Client: My target is a four helix bundle protein from Bacteroidota: MASCRDLKKDINFLANQMIVECFSYMEYSPISNYENVLDILHDVEQLRINLLFKVNNPPENGSIKKYYKDIITEMYDMNIKLLEELNGLSEN

My starting design is a minibinder of 94 residues: SEEKQRRREEAFLKLLAYFKIFVVAAKEEGMSGEDEATPFELISKLQKVFILLAAGDDEMEDVVEEIVEKLKKGAKKLVKKGSKLAKALLKLLN

Structure prediction before any mutation:
């Protein structure tokens, strides 16, 4: 399905962008900040894996349209939350 | 192919977890001087692992092995300083 392929592409794109941001943050930070960034990195990768699983394993029941809309909503909301967590590490 | 990608994703997550353990152990023991370069070198290699994972490049496994060996060496130094966490990390890496 073309729309599922596009959704998978978006899931991977946002995760890749977050992972690059996390590595860039650590490159310019003292080791004391690495623990929190590595937690965010883990959560980004886990989110990517979980969302891809959901795209590939729709339920038999209910509205398929709502199911994929909920995945899209989770993708954006969780990536924004993780980005806010990363940016929050810079606040002293 | 999907299974290979899944195994690579698991390997990346494990490396992140192992590196986190190493960072915590290094902080607890007060890593300093020449030893501070090791976490920075590992960040660069971890980024390379991610790039290779994203590209589906077979070279990923070789870089993973390099990271594991560097983590072992660093962890051994921390064990000599008395780190119990580094000892646990060595067990995970073997």
């Amino acid at each position: 399905m073309a729309s599922c392929r596009d959704l998978k592409k978006d899931i991977n794109f946002l995760a890749n962008q977050m992972i690059v941001e996390c590595f860039s943050y650590m490159e310019y930070s003292p080791i004391s900040n690495y623990e929190n960034v590595l937690d965010i990195l883990h959560d980004v990768e886990q989110l990517r894996i979980n969302l891809l699983f959901k795209v590939n394993n729709p339920p038999e029941n209910g509205s398929i349209k709502k199911y994929y809309k909920d995945i899209i909503t989770e993708m954006y909301d969780m990536n924004i939350k993780l980005l806010e967590e990363l940016n929050g590490l810079s606040e002293n | 192919s999907e299974e290979k990608q899944r195994r690579r994703e698991e390997a990346f997550l494990k490396l992140l977890a192992y590196f986190k353990i190493f960072v915590v152990a290094a902080k607890e023991e007060g890593m300093s001087g020449e030893d501070e370069a090791t976490p920075f070198e590992l960040i660069s290699k971890l980024q390379k692992v991610f790039i290779l994972l994203a590209a589906g490049d077979d070279e990923m496994e070789d870089v993973v092995e390099e990271i594991v060996e560097k983590l072992k060496k660093g962890a051994k130094k921390l064990v000599k300083k008395g780190s119990k966490l580094a000892k646990a990390l060595l067990k995970l890496l073997n």

How does it sit on the target?

Consultant: The structures, and every verdict on whether binding rises, falls or holds, are computed rather than measured. Two binder helices lie against a helical face of the target. On the first, Glu9 pairs with target Arg48 but sits near the like-charged target Glu45. The binder's Phe12, Leu13, Leu16 and Phe19 cover a stretch including target Phe23, Leu38, Leu41 and His42, while its Lys20 and Lys27 form salt bridges with target Asp39 and Glu35. The second helix runs from Pro39, against target Ile31 and Tyr34, to Phe50, against target Asn16, Ile19 and Phe23.

Client: Is the binder worse after Lys20Phe than it is at the start?

Consultant: Yes, it is predicted to bind far worse. Lys20 lies along target Glu35, Leu38 and Asp39, and its positive charge suits that acidic patch. With phenylalanine, no reliable bound arrangement emerges, so losing the salt bridge is only a likely cause. The start remains the running best.

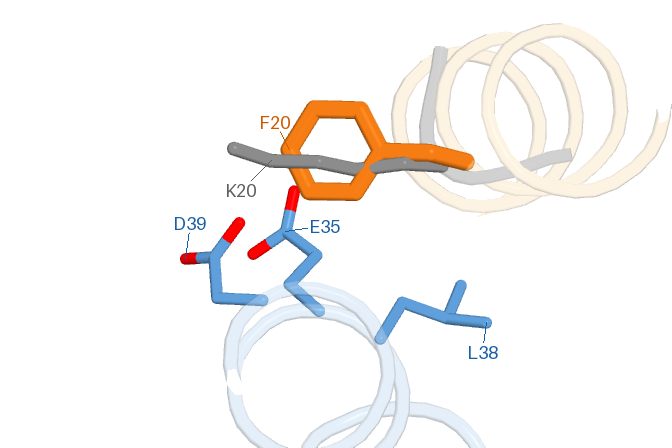
Lys20Phe is shown with the old side chain gray, the new one orange, and target Glu35, Leu38 and Asp39 blue. These views use one predicted model apiece and draw its polar contacts as dashes; some don't hold up in repeat predictions, and the text doesn't count them.

Client: Is the binder improved by Phe12Tyr?

Consultant: It appears not; predicted binding worsens. Phe12 touches target Phe23 and Glu45, whereas tyrosine keeps only Glu45. Nearby, binder Leu13 loses target His42 and binder Leu16 loses target Leu41, suggesting that the added hydroxyl unsettles the first helix's fit.

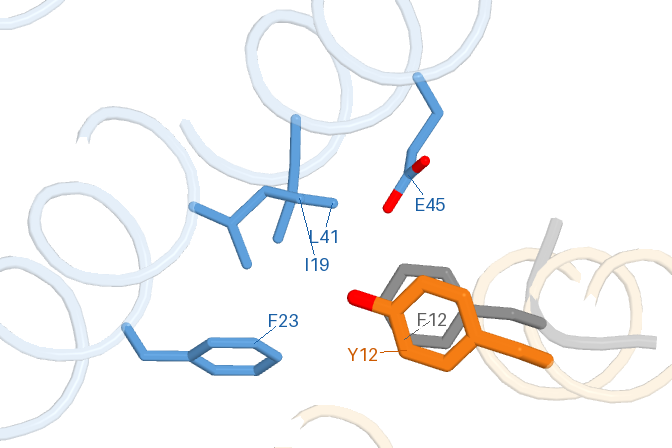
Phe12Tyr is shown with target Ile19, Phe23, Leu41 and Glu45.

Client: Is Glu9His together with Val24Lys an upgrade?

Consultant: Yes, a predicted upgrade, and this mutant becomes the running best. His9 gives up the salt bridge to target Arg48, but rests against Arg48 and Ile49 and replaces the repulsion from Glu45 with a hydrogen bond. Lys24 touches target Glu35, as valine does, and binder Glu2 gains a salt bridge to target Lys8. This mutant alone cannot divide the credit between the substitutions.

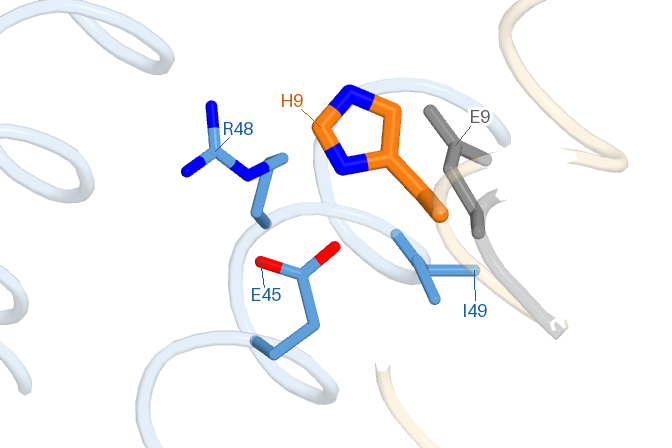
Glu9His is shown with target Glu45, Arg48 and Ile49.

Client: Does Leu16Ile help or hurt?

Consultant: It helps greatly in the predictions. In the middle of the first helix, leucine meets only target Leu41, while isoleucine also reaches His42 and Glu45. Branching closer to the backbone probably fits the same nonpolar bulk to this surface better. Binder Glu10 also picks up target Ile49. Ile16 joins His9 and Lys24 in the running best.

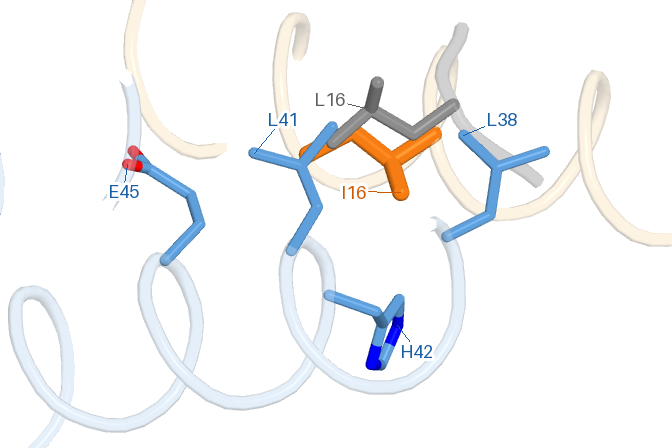
Leu16Ile is shown with target Leu38, Leu41, His42 and Glu45.

Client: Would you keep the Leu13Arg mutant or drop it?

Consultant: Drop it; modelled binding suffers badly. Leu13 nestles among target His42, Glu45, Gln46 and Ile49. Arginine keeps those neighbours and adds hydrogen bonds to His42 and Gln46, so the contacts don't explain the loss. Partly burying a charge may cost more than those bonds repay.

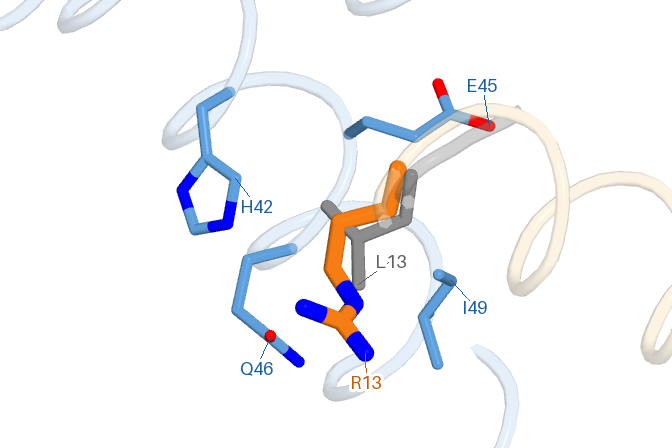
Leu13Arg is shown with target His42, Glu45, Gln46 and Ile49.

Client: Is the binder worse after Ala17Glu than the running best?

Consultant: No, it is expected to bind about the same. Alanine, on the first helix, only grazes target His42, while glutamate leans on it and forms a hydrogen bond. That bond may merely replace one with water. Ala17 stays.

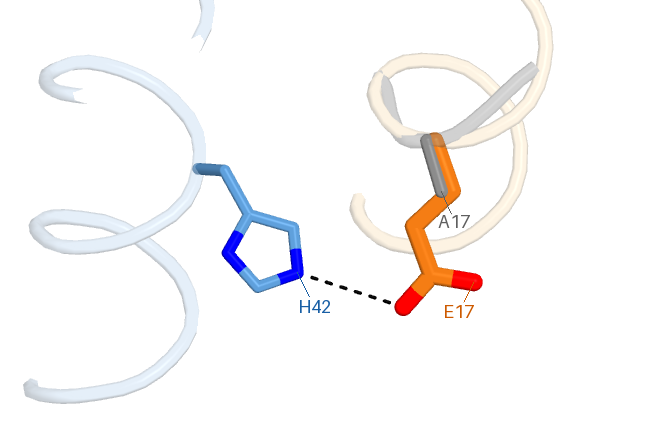
Ala17Glu is shown with target His42.

Client: Is the binder improved by Phe40Leu?

Consultant: It appears not; predicted binding hardly changes. Either side chain on the second helix just brushes target Tyr34, so the ring probably contributes little here. The running best keeps Phe40.

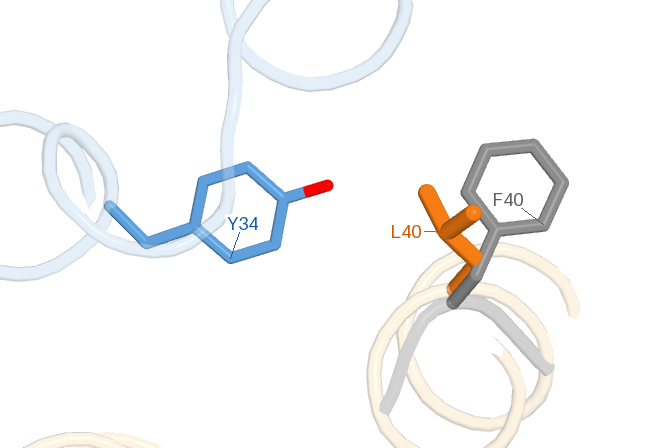
Phe40Leu is shown with target Tyr34.

Client: Is Phe40Tyr an upgrade?

Consultant: No, more of a sidegrade in the predictions. Tyrosine skims target Pro30 and Ile31 as well as Tyr34, while binder Val23 loses its contact with that tyrosine on the target. Such glancing contacts seem to add little, and the substitution is not carried forward.

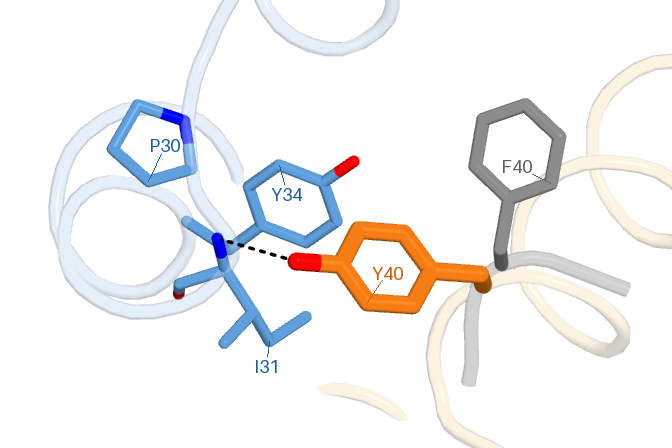
Phe40Tyr is shown with target Pro30, Ile31 and Tyr34.

Client: Does Leu13Lys help or hurt?

Consultant: It hurts predicted binding. Lysine retains leucine's neighbours and hydrogen bonds to target Gln46, but binder Ile16 trades target Glu45 for Leu38. As with arginine, a charged group seems unwelcome here, even with an acidic target residue close by.

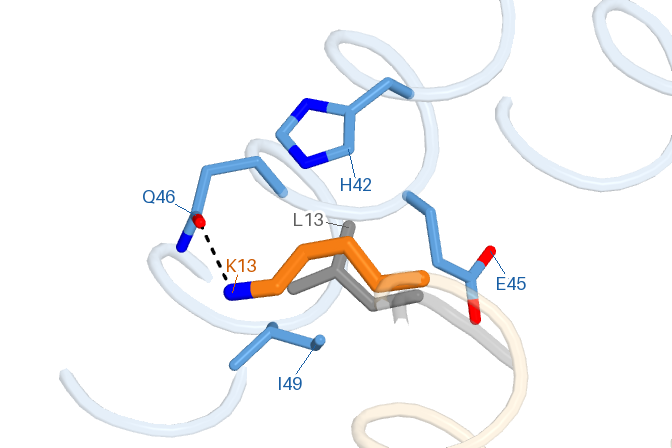
Leu13Lys is shown with target His42, Glu45, Gln46 and Ile49.

Client: Would you keep Phe50Leu or drop it?

Consultant: Drop it; computed binding suffers. Phe50 spans target Asn16, Ile19 and Phe23, whereas leucine reaches only Ile19. Binder Phe12 also loses target Phe23. The larger ring probably holds an aromatic cluster together, and a new hydrogen bond from binder Gln47 to target Glu27 does not compensate.

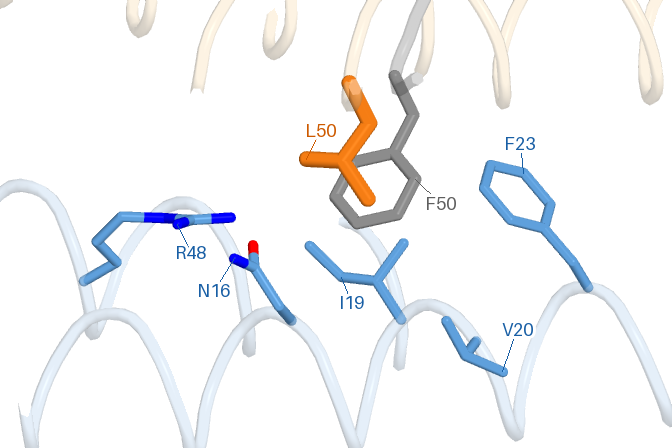
Phe50Leu is shown with target Asn16, Ile19, Val20, Phe23 and Arg48.

Client: Is the binder worse after Phe12Trp than the running best?

Consultant: Yes, it is predicted to bind worse. Tryptophan keeps target Phe23 and Glu45 and adds a hydrogen bond to the latter, but binder Ile16 loses its contact with that glutamate. Taken with the tyrosine result, this suggests a site that suits phenylalanine better than larger, more polar rings.

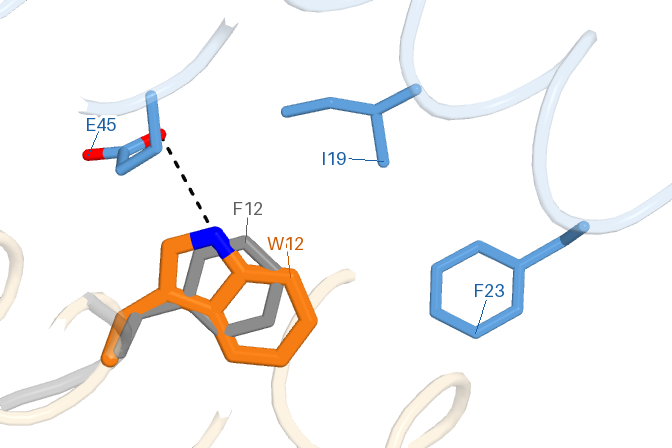
Phe12Trp is shown with target Ile19, Phe23 and Glu45.

Client: Is the binder improved by His9Gln?

Consultant: It appears not; modelled binding worsens sharply. Glutamine keeps target Ile49 but loses histidine's hydrogen bond to Glu45 and its contact with Arg48. Binder Glu10 and Ile16 lose packing too. A flexible polar side chain apparently cannot stand in for the flat ring.

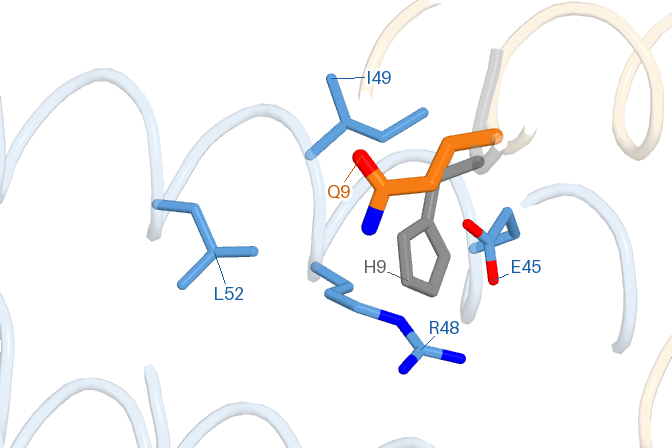
His9Gln is shown with target Glu45, Arg48, Ile49 and Leu52.

Client: Is His9Phe an upgrade?

Consultant: No, a predicted sidegrade. Phenylalanine cannot form histidine's hydrogen bond, yet it lies against target Glu45, Arg48, Ile49 and Leu52. I infer that a ring is what matters most, with broader packing able to replace the bond. His9 stays in the running best.

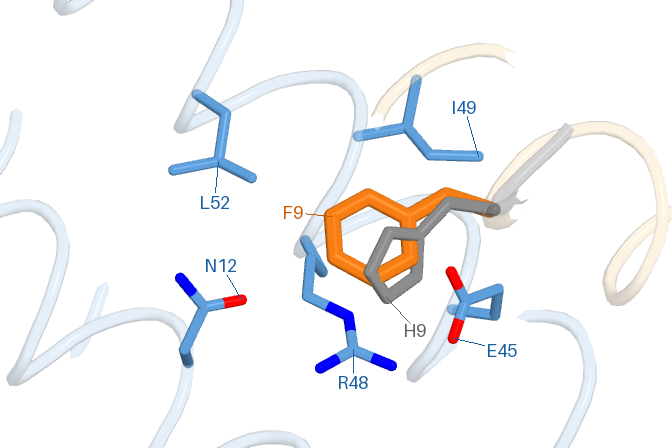
His9Phe is shown with target Asn12, Glu45, Arg48, Ile49 and Leu52.

Client: Does Val23Met help or hurt?

Consultant: Neither, by the predictions. Val23, on the first helix, touches target Ile31, Tyr34 and Leu38. Methionine keeps only Leu38, and binder Phe12 loses target Phe23. The thinner contacts don't explain the even result, though the position may simply be tolerant. Valine stays.

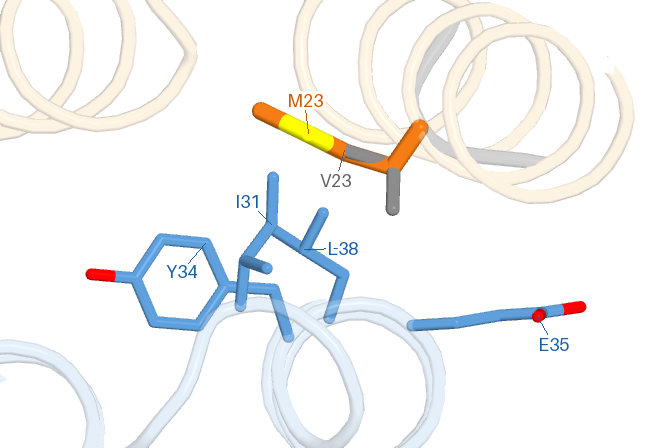
Val23Met is shown with target Ile31, Tyr34, Glu35 and Leu38.

Client: Would you keep His9Glu or drop it?

Consultant: Drop it; predicted binding suffers heavily. Restoring the starting glutamate recovers the salt bridge to target Arg48 but sacrifices the hydrogen bond to Glu45, and binder Glu2 loses target Lys8 and Asn56. Like glutamine, glutamate lacks a ring, and its charge may be a further burden. Because Lys24 is still present, this mutant shows that His9 matters in its own right.

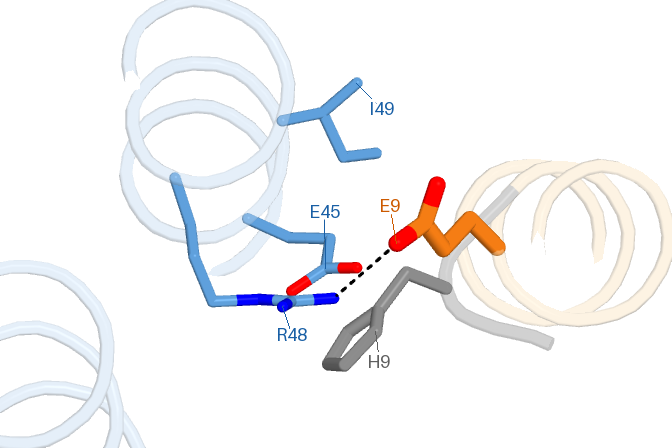
His9Glu is shown with target Glu45, Arg48 and Ile49.

Client: Is the binder worse after Glu36Phe plus Phe50Leu than the running best?

Consultant: Yes, it is computed to bind far worse. Leu50 again holds only target Ile19, and binder Phe12 again loses target Phe23. On the second helix, Glu36 grazes target Ile31, while Phe36 finds no lasting partner. The drop exceeds that of Phe50Leu alone, so Glu36Phe seems to add a cost in this pairing, though the contacts don't reveal why.

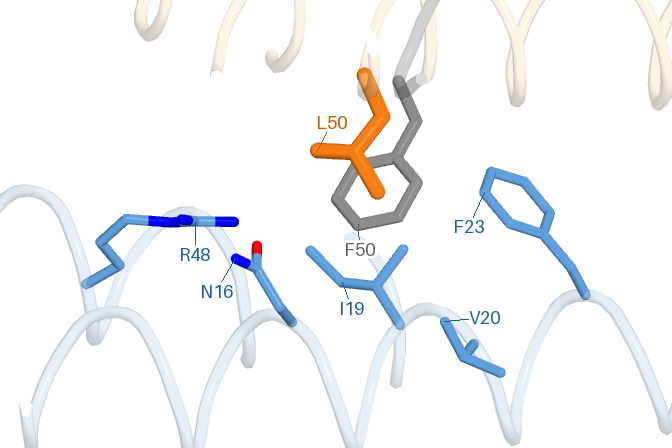
Phe50Leu is shown with target Asn16, Ile19, Val20, Phe23 and Arg48.

Client: Is the binder improved by Leu13Gln?

Consultant: It appears not; expected binding worsens greatly. Glutamine hydrogen bonds to target Gln46 and the backbone of His42 but loses leucine's contact with Ile49. Binder Ile16 also loses target Glu45. Since neutral glutamine fares poorly alongside arginine and lysine, the shared problem is probably polarity, charged or not.

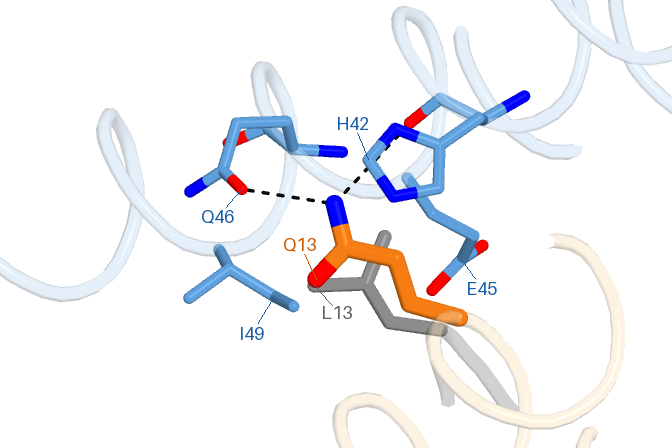
Leu13Gln is shown with target His42, Glu45, Gln46 and Ile49.

Client: Is Pro39Val an upgrade?

Consultant: Yes, a predicted upgrade, and it becomes the running best. Before the substitution, Pro39 touches only target Ile31; valine reaches Tyr34 too. Binder Phe40 gains target Ile31 and binder Phe50 gains target Val20, although binder Val23 loses target Tyr34 and Leu38. Valine may let the second helix settle more snugly.

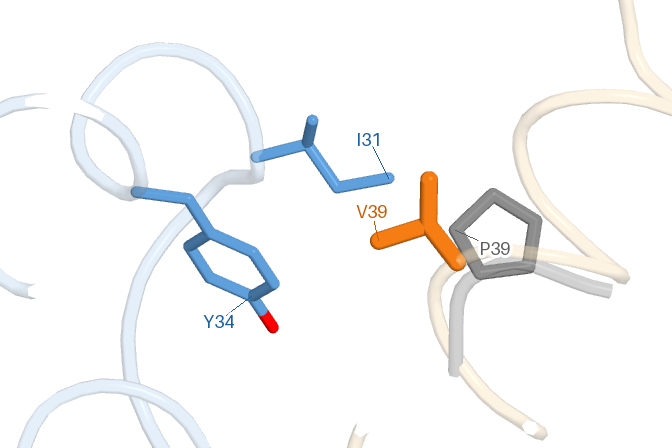
Pro39Val is shown with target Ile31 and Tyr34.

Client: Which design is best overall?

Consultant: The one carrying Glu9His, Leu16Ile, Val24Lys and Pro39Val. It has a confidently modelled interface and is predicted to bind far better than the start. Its sequence is: SEEKQRRRHEAFLKLIAYFKIFVKAAKEEGMSGEDEATVFELISKLQKVFILLAAGDDEMEDVVEEIVEKLKKGAKKLVKKGSKLAKALLKLLN

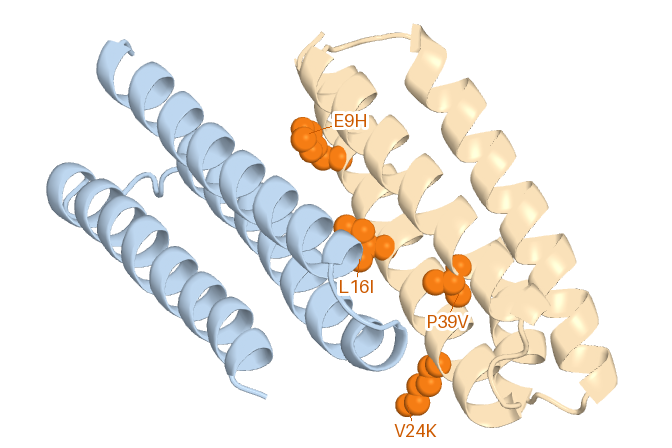
The whole final complex is shown with the target pale blue, the binder pale orange, and the side chains that differ from the start as orange spheres.

Client: What does this target want from a binder?

Consultant: The predictions favor closely fitted, mostly nonpolar side chains. On the binder's first helix, that means a ring at position 9, histidine or phenylalanine, against target Glu45, Arg48 and Ile49. It also means phenylalanine at 12, leucine at 13, and isoleucine at 16 against target Leu41, His42 and Glu45. Lysine is favored at 20, opposite target Asp39. Binder Lys24 and Lys27 face target Glu35, but their individual worth is untested.

On the second helix, the predictions favor valine at 39 against target Ile31 and Tyr34, and phenylalanine at 50 over target Ile19, Val20 and Phe23. Binder positions 17, 23 and 40 tolerate the substitutions tried.

They argue against glutamate or glutamine at 9, larger rings at 12, polar side chains at 13, phenylalanine at 20, and shrinking 50 to leucine, especially with phenylalanine at 36. An extra hydrogen bond is no assurance of a gain: at binder positions 12 and 13, the predictions prefer the nonpolar side chain that makes none.